Q: What is the target?

A: An archaeal transcriptional regulator of the Lrp/AsnC family, possibly just one domain of it. The binder is a nanobody, numbered sequentially along its chain. All structures here are modelled, and every verdict on binding is a prediction from them, not a measurement.

Q: Here are the starting sequences.

Target: MASLETQGTEQAFNKYYKDKIVTAIVGIETDVNRVEAVARSVVGHSYVEDTFIVTGDFDIILKVRFPEFWTLQEFLVDELSKVPGVRSIKTMMVLTTMKDQGKIMME

Nanobody: QVQLVESGGGLVQAGGSLRLSCAASGSTSNILLMGWYRQAPGKQRELVAAIDLDDKEYYADSVKGRFTISRDNAKNTVYLQMNSLKPGDTAVYYCNLMQLLNPLLKLYWGQGTQVTVSS

A model of the two together, with the target as the first chain:
């Protein structure tokens, strides 16, 4: 008998993301004196829902929402990474949105 | 760590076919997306095709109907079948892979394989 108990987190993760809109939190480090310029270059992007200039190890935090993983990849690879002044990008995928813009998203 | 190795490139006459392969090795759990980019001399790199964890497929308009992406999960390998090749398809083709390596998203790239389509 094949054992179903040995299914890894990969299958659970796959089911979690099936047919869902891609939501990610993106942390950006920028060159000194480029923070505002970088932020301005991304605020107009239709899939960037929130942009924050922050204190700490990142300079800018984005919340981004894309319909597909390849559109997130295109944003990271062909748009964000090419903005002058971007030094590093770290992307964290959102598994569950519990509350958004003051609105509870669970039932 | 993931390593990507492309194969199958080469020289082919217009109208011909090639099949590219990209084998992923190493820590290959939680792959969200595998795909192919290409870059021709003097041009920007472009996404050609991609396949996600739900087997949804993306194709650039310039290759729709001619190229087919597929994967073999048992071998952690993605393929690009390229038919009806045109001189404009000449480029270095790069395999890429998007992995969730908790807590961060990681992108990996192969070294590239040259495809040259002669008229």
């Amino acid at each position: 008998m094949a054992s179903l108990e040995t299914q890894g987190t990969e299958q659970a993760f796959n089911k979690y993301y099936k047919d869902k809109i891609v939501t990610a939190i993106v942390g950006i480090e920028t060159d000194v004196n480029r923070v505002e310029a970088v932020a301005r270059s991304v605020v107009g992007h239709s899939y960037v829902e929130d942009t924050f200039i922050v204190t700490g190890d990142f300079d800018i935090i984005l919340k981004v929402r894309f319909p597909e993983f390849w559109t997130l990849q295109e944003f990271l690879v062909d748009e964000l990474s090419k903005v002058p002044g971007v030094r590093s990008i770290k992307t964290m995928m959102v598994l569950t949105t519990m509350k958004d813009q003051g609105k509870i998203m669970m039932e | 760590q993931v390593q990507l190795v492309e194969s199958g490139g080469g020289l082919v006459q217009a109208g011909g076919s090639l099949r590219l392969s990209c084998a992923a090795s190493g820590s290959t759990s939680n792959i969200l997306l595998m795909g192919w980019y290409r870059q021709a001399p003097g041009k920007q790199r472009e996404l050609v095709a991609a396949i996600d964890l739900d087997d949804k497929e993306y194709y650039a308009d310039s290759v729709k109907g001619r190229f087919t992406i597929s994967r073999d999960n048992a071998k952690n390998t993605v393929y690009l079948q390229m038919n009806s090749l045109k001189p404009g398809d000449t480029a270095v083709y790069y395999c890429n892979l998007m992995q969730l390596l908790n807590p961060l998203l990681k992108l990996y790239w192969g070294q590239g394989t040259q495809v040259t389509v002669s008229s």

Where is the site?

A: Mainly on target helices bearing F13, F69, W70, Q73 and E74, beside a strand running through T91 and M93. The nanobody covers it with its three binding loops, CDR1 to CDR3, and part of its framework. Changes always refer to the nanobody, and each round is compared with the reference, the best design so far.

Q: Would L32Y+D54L+Y58F+L104R make a stronger or a weaker candidate?

A: Much weaker, it seems. In the reference, these positions touch target F13 and F69, K18 and D19, W70, and K90, respectively. The variant has no reliable modelled pose, so no single change can be blamed.

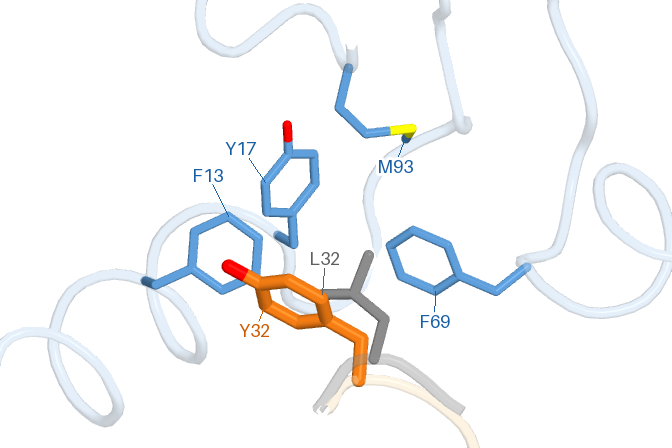
L32Y overlaid on the earlier pose near target F13 and F69, with the old side chain gray, the new one orange and target residues blue. Only one of the repeated predictions is pictured each time, with dashes for its possible hydrogen bonds; some don't hold up in repeat predictions, and the text doesn't count them.

Q: Does S29R+N30H+L32M+A50F weaken binding?

A: Yes, sharply, in the prediction. In CDR1, R29 grazes target E10, H30 hydrogen-bonds to it, and M32 keeps leucine's partners. Position 50 trades target W70 for Q73, while framework Y37 loses its hydrogen bonds to target Q73 and E74. The bulky phenylalanine may disturb that polar patch.

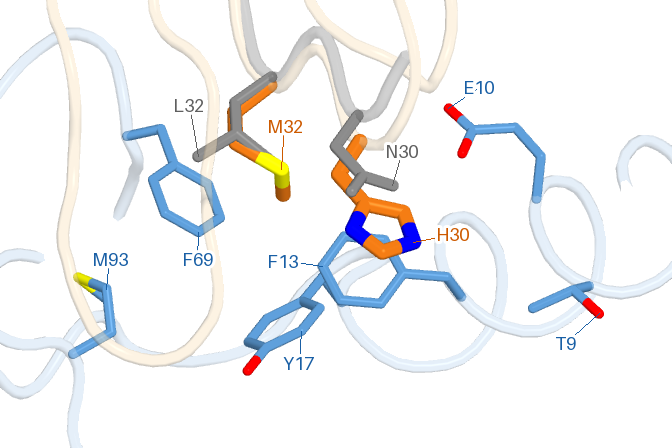
L32M and N30H beside target E10, F13 and F69.

Q: Is binding preserved, improved or reduced following P103Y+L107D?

A: Greatly reduced, the model suggests. Both CDR3 positions make only glancing contacts in the reference. Now Y103 lies against target L76 and V77, and D107 hydrogen-bonds to target T9, but these contacts belong to a different pose.

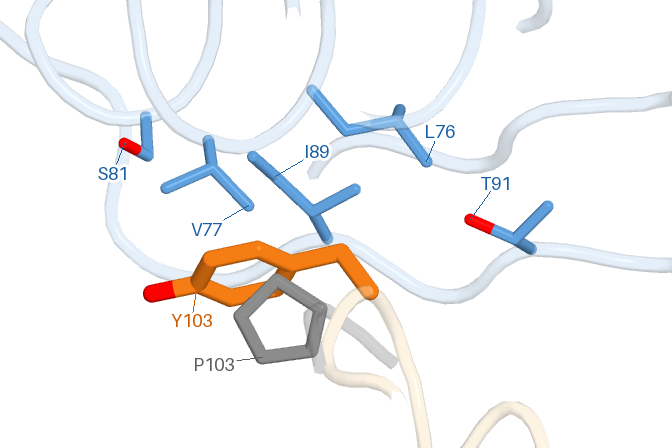
P103Y near target L76 and V77, with the old binder overlaid on the new pose.

Q: Is binding diminished with L32H+Y58F?

A: Yes, a large drop is predicted. H32 still meets target F13 and F69, and F58 still meets target W70, though nanobody L53 loses target F69. Polar histidine may suit that aromatic patch poorly, but the loss of tyrosine's hydroxyl could also matter.

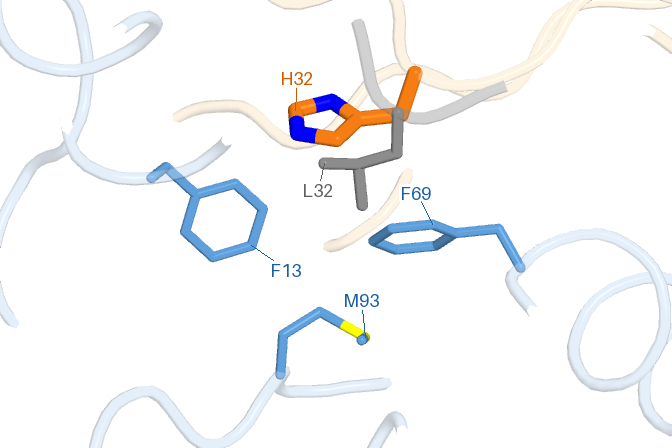
L32H beside target F13 and F69.

Q: Is the M98H variant a stronger binder than the reference?

A: No, it is predicted to be far weaker. This CDR3 position still touches target F69 and Q73, but the pose shifts and nanobody Y37 loses its hydrogen bond to target E74. A rigid, polar ring probably fits less well than flexible, nonpolar methionine.

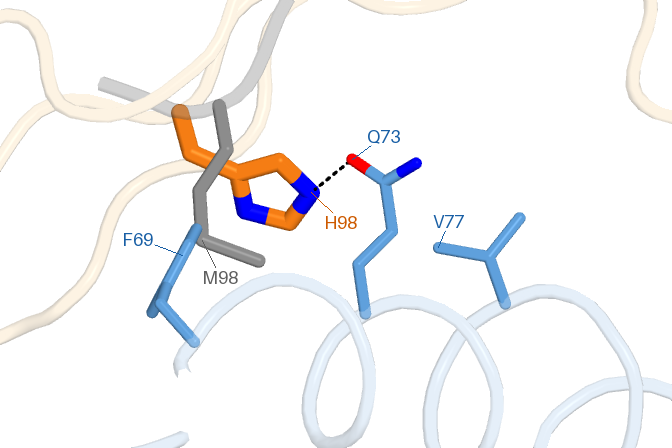
M98H beside target F69 and Q73.

Q: Is binding better after L53F, or not?

A: Better, by prediction, and this becomes the reference. In CDR2, leucine touches target F13, N14 and F69; phenylalanine gives up N14 and reaches Y17 and K18. The larger ring plausibly fills this aromatic corner better. Salt bridges also appear, from nanobody D54 to target K18 and nanobody R45 to target D78.

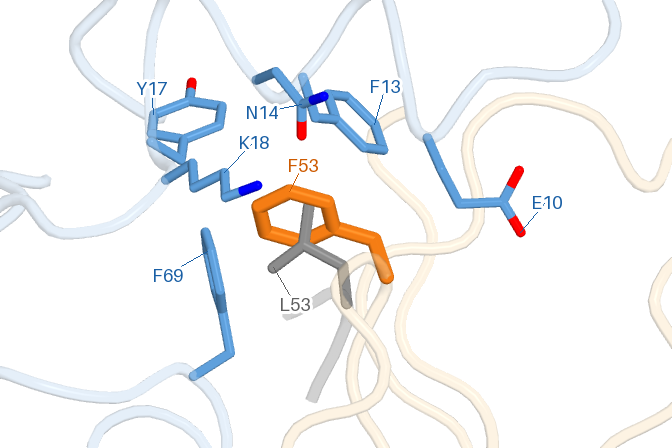
L53F among target F13, Y17, K18 and F69.

Q: Would E57T+P103G make a stronger or a weaker candidate?

A: Stronger, it seems, and both changes carry forward. Position 57 goes from no stable contact to brushing target W70, while G103, like the proline, only skims the target strand. The contacts don't explain the gain; shedding a negative charge or freeing CDR3 might help.

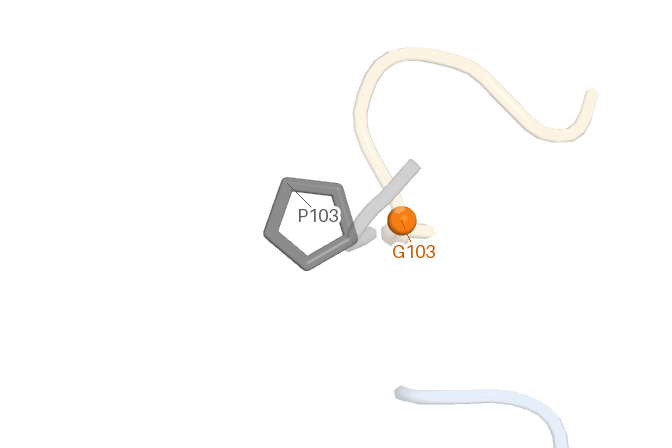
P103G, with no target residue close enough to draw.

Q: Does T57S+L105R weaken binding?

A: Yes, severely in the model, which finds no convincing pose. T57 is peripheral, but L105 rests on target T91 and M93 and forms a backbone hydrogen bond with T91. A charged arginine in that largely nonpolar spot is the likelier culprit.

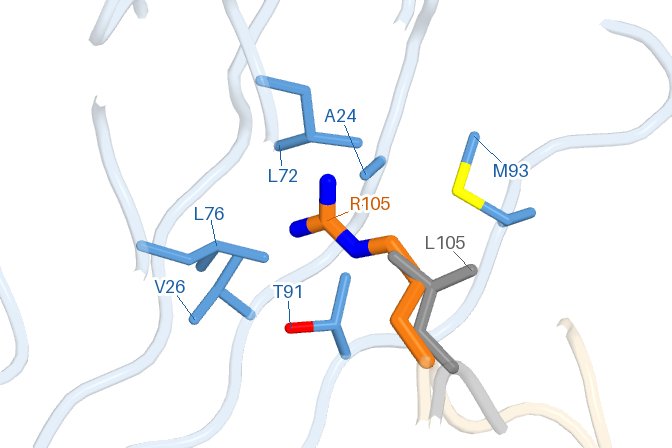
L105R overlaid on the earlier pose near target L72, T91 and M93.

Q: Is binding preserved, improved or reduced following L32T?

A: Reduced, according to the prediction. Threonine keeps target F13 and F69 as partners, and some packing is gained elsewhere. Being shorter and more polar than leucine, it probably covers those rings less well.

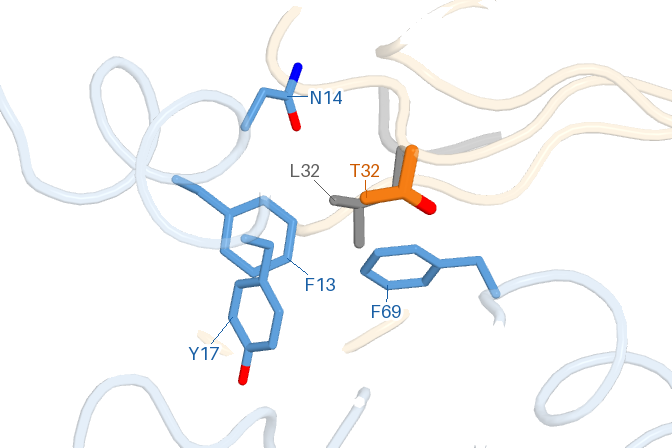
L32T beside target F13 and F69.

Q: Is binding diminished with L32M+L33F+K56D+Y58Q?

A: Yes, heavily in the prediction, with no dependable pose. The leucines normally cover target F13, F69, W70 and Q73, and Y58 leans on target W70. K56D reverses a charge that pairs with target E68, so repulsion may contribute.

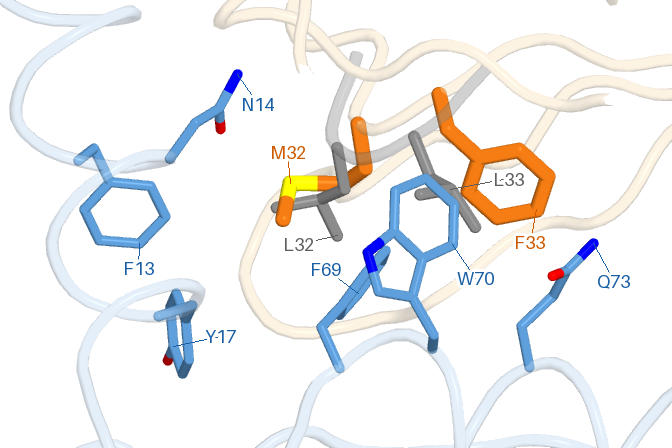
L33F and L32M near target F13, F69, W70 and Q73.

Q: Is the Y58H variant a stronger binder than the reference?

A: No, it is predicted to be about equivalent, so the reference stays. Histidine lies against target W70 as tyrosine does, suggesting that a smaller ring can serve here.

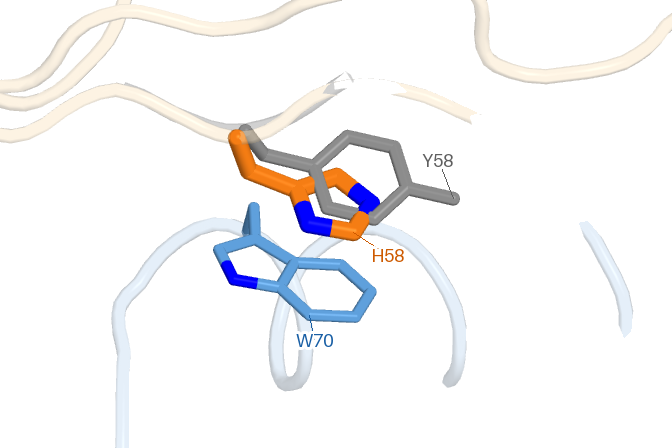
Y58H against target W70.

Q: Is binding better after L32W, or not?

A: Not better; it is computed to be much worse. Tryptophan keeps target F13 and F69, adds Y17 and M93, and hydrogen-bonds to N14. However, nanobody F53 loses target F13, so the big ring may crowd its neighbour. With L32T, this suggests that position 32 prefers a medium-sized nonpolar side chain.

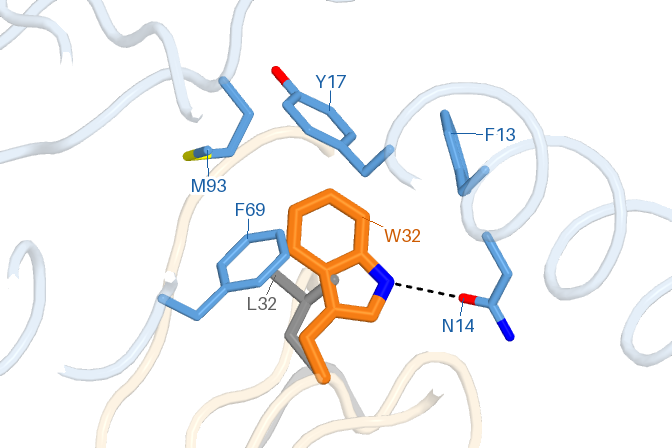
L32W among target F13, N14, Y17, F69 and M93.

Q: Would T57I make a stronger or a weaker candidate?

A: Neither; it seems equivalent, and threonine stays. Both side chains only brush target W70, so extra hydrophobicity probably has little to work with.

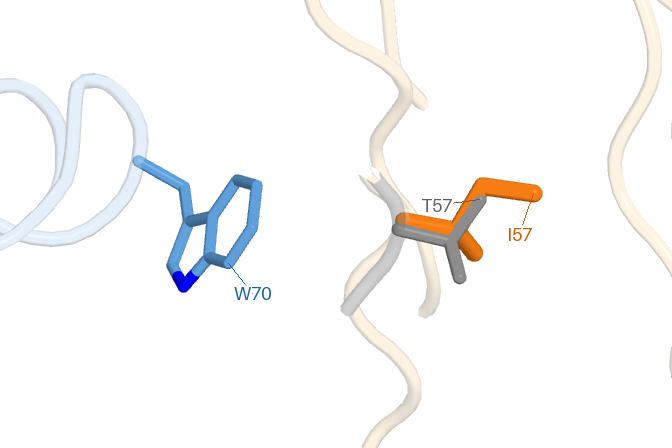
T57I near target W70.

Q: Does L32A+Y58V+L100N+L107D weaken binding?

A: Yes, drastically in the model, leaving no credible pose. The first three changes shrink or polarize side chains covering target F13 and F69, W70, and M93, respectively. The fourth puts a charge near target V77. Lost hydrophobic packing is a plausible shared cause.

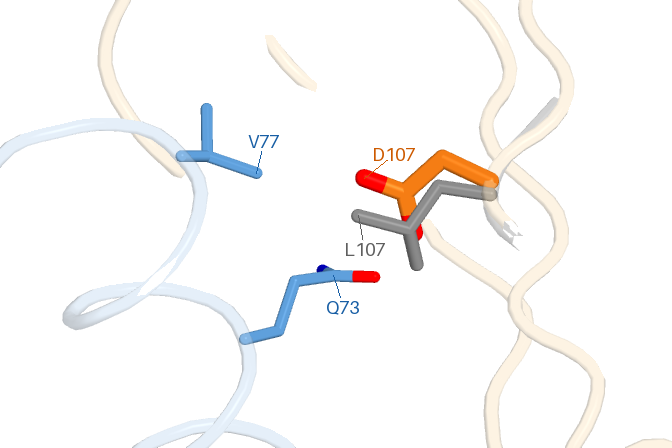
L107D overlaid on the earlier pose near target Q73 and V77.

Q: Is binding preserved, improved or reduced following D52Y+Y58V?

A: Strongly reduced, the prediction says. Nanobody D52 sits on target W70, near the like charge of E68. Tyrosine hydrogen-bonds to E68 and reaches target F13 and F69, while V58 retains W70. Yet the pose shifts and nanobody Y37 loses its bond to target E74, perhaps outweighing the relief of repulsion.

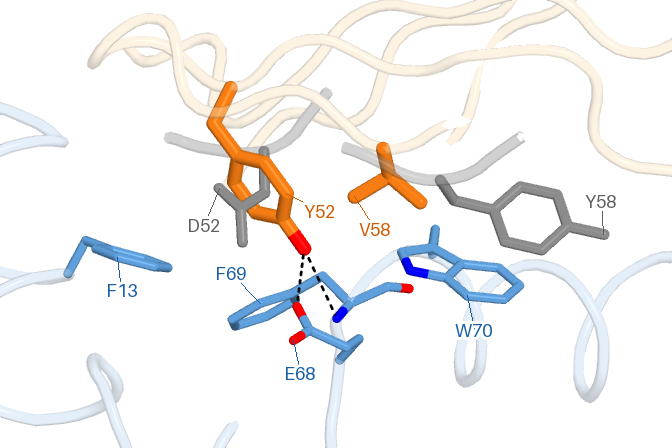
D52Y and Y58V around target F13, E68, F69 and W70.

Q: Is binding diminished with S29H+L33W+F53K+M98F?

A: Yes, substantially in the model. H29 stays out of steady contact, W33 keeps leucine's partners, and F98 extends to target L76 and V77. K53 exchanges the aromatic corner for target N14 alone, and nanobody Y37 loses target E74 as the pose shifts. Lost ring packing and added bulk could both contribute.

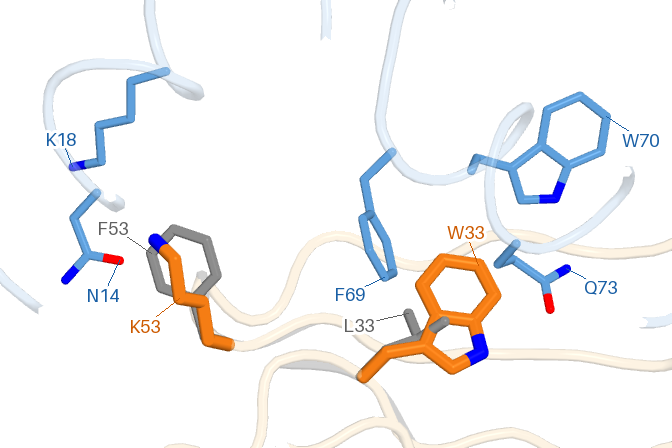
F53K and L33W near target N14, F69 and W70, with the old binder overlaid on the new pose.

Q: Is the N30S+D52L variant a stronger binder than the reference?

A: No, predicted binding is far weaker. The nanobody docks differently: position 30 moves from target F13 to the backbone of T91, and position 52 from target W70 to F13, Y16 and Y17. Again, removing the aspartate brings no evident benefit, though it is never changed alone.

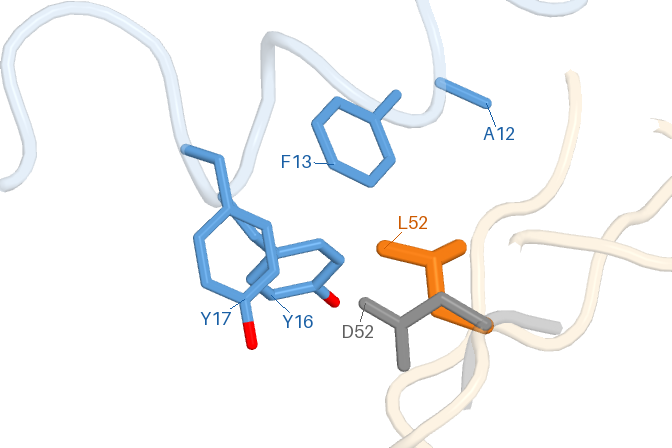
D52L near target F13, Y16 and Y17, with the old binder overlaid on the new pose.

Q: Is binding better after F53W+Y58H+L101R+L105I, or not?

A: Better, the model indicates, and all four are kept. W53 retains phenylalanine's partners and adds a hydrogen bond to target N14, which its ring NH makes possible. I105 preserves the strand contacts and reaches target L72. H58, neutral on its own, stays on target W70, and position 101 still makes no stable contact. W53 and I105 are plausible contributors, but neither is isolated.

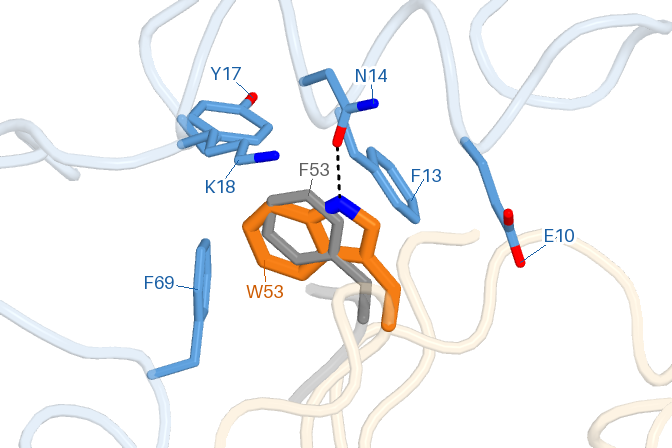
F53W among target F13, N14, Y17, K18 and F69.

Q: Which design comes out best overall?

A: That one, carrying L53W+E57T+Y58H+L101R+P103G+L105I relative to the start. It is predicted to bind far better than the starting nanobody, with a confidently modelled interface.

Final nanobody: QVQLVESGGGLVQAGGSLRLSCAASGSTSNILLMGWYRQAPGKQRELVAAIDWDDKTHYADSVKGRFTISRDNAKNTVYLQMNSLKPGDTAVYYCNLMQLRNGLIKLYWGQGTQVTVSS

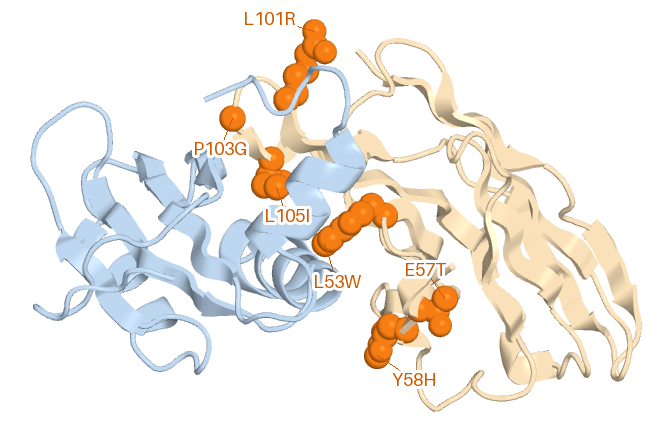
The final complex, with the target pale blue, the binder pale orange and side chains that differ from the start as orange spheres.

Q: What does this target want from a binder?

A: The predictions favor hydrophobic cover that is sized to fit. Nanobody position 53 suits a large aromatic against target F13, Y17, K18 and F69, while neighbouring 32 does best as leucine. L33 and a ring at 58 cover target W70, flexible M98 meets target F69 and Q73, and L100 covers target F13 and M93. Position 105 suits leucine or isoleucine, with its backbone bonded to target T91.

The favored design also keeps polar partners: nanobody Y37 bonds to target Q73 and E74, and nanobody N96 to Q73. At the rim, nanobody D54 and K56 pair with target K18 and D19.

The models argue against shrinking or greatly enlarging position 32 and against histidine at 98. Less certainly, since these come in combinations, they disfavor charge at 53 or 105 and bulk at 50 or 52. New contacts tend not to pay when they displace the pose or break Y37's hydrogen bonds.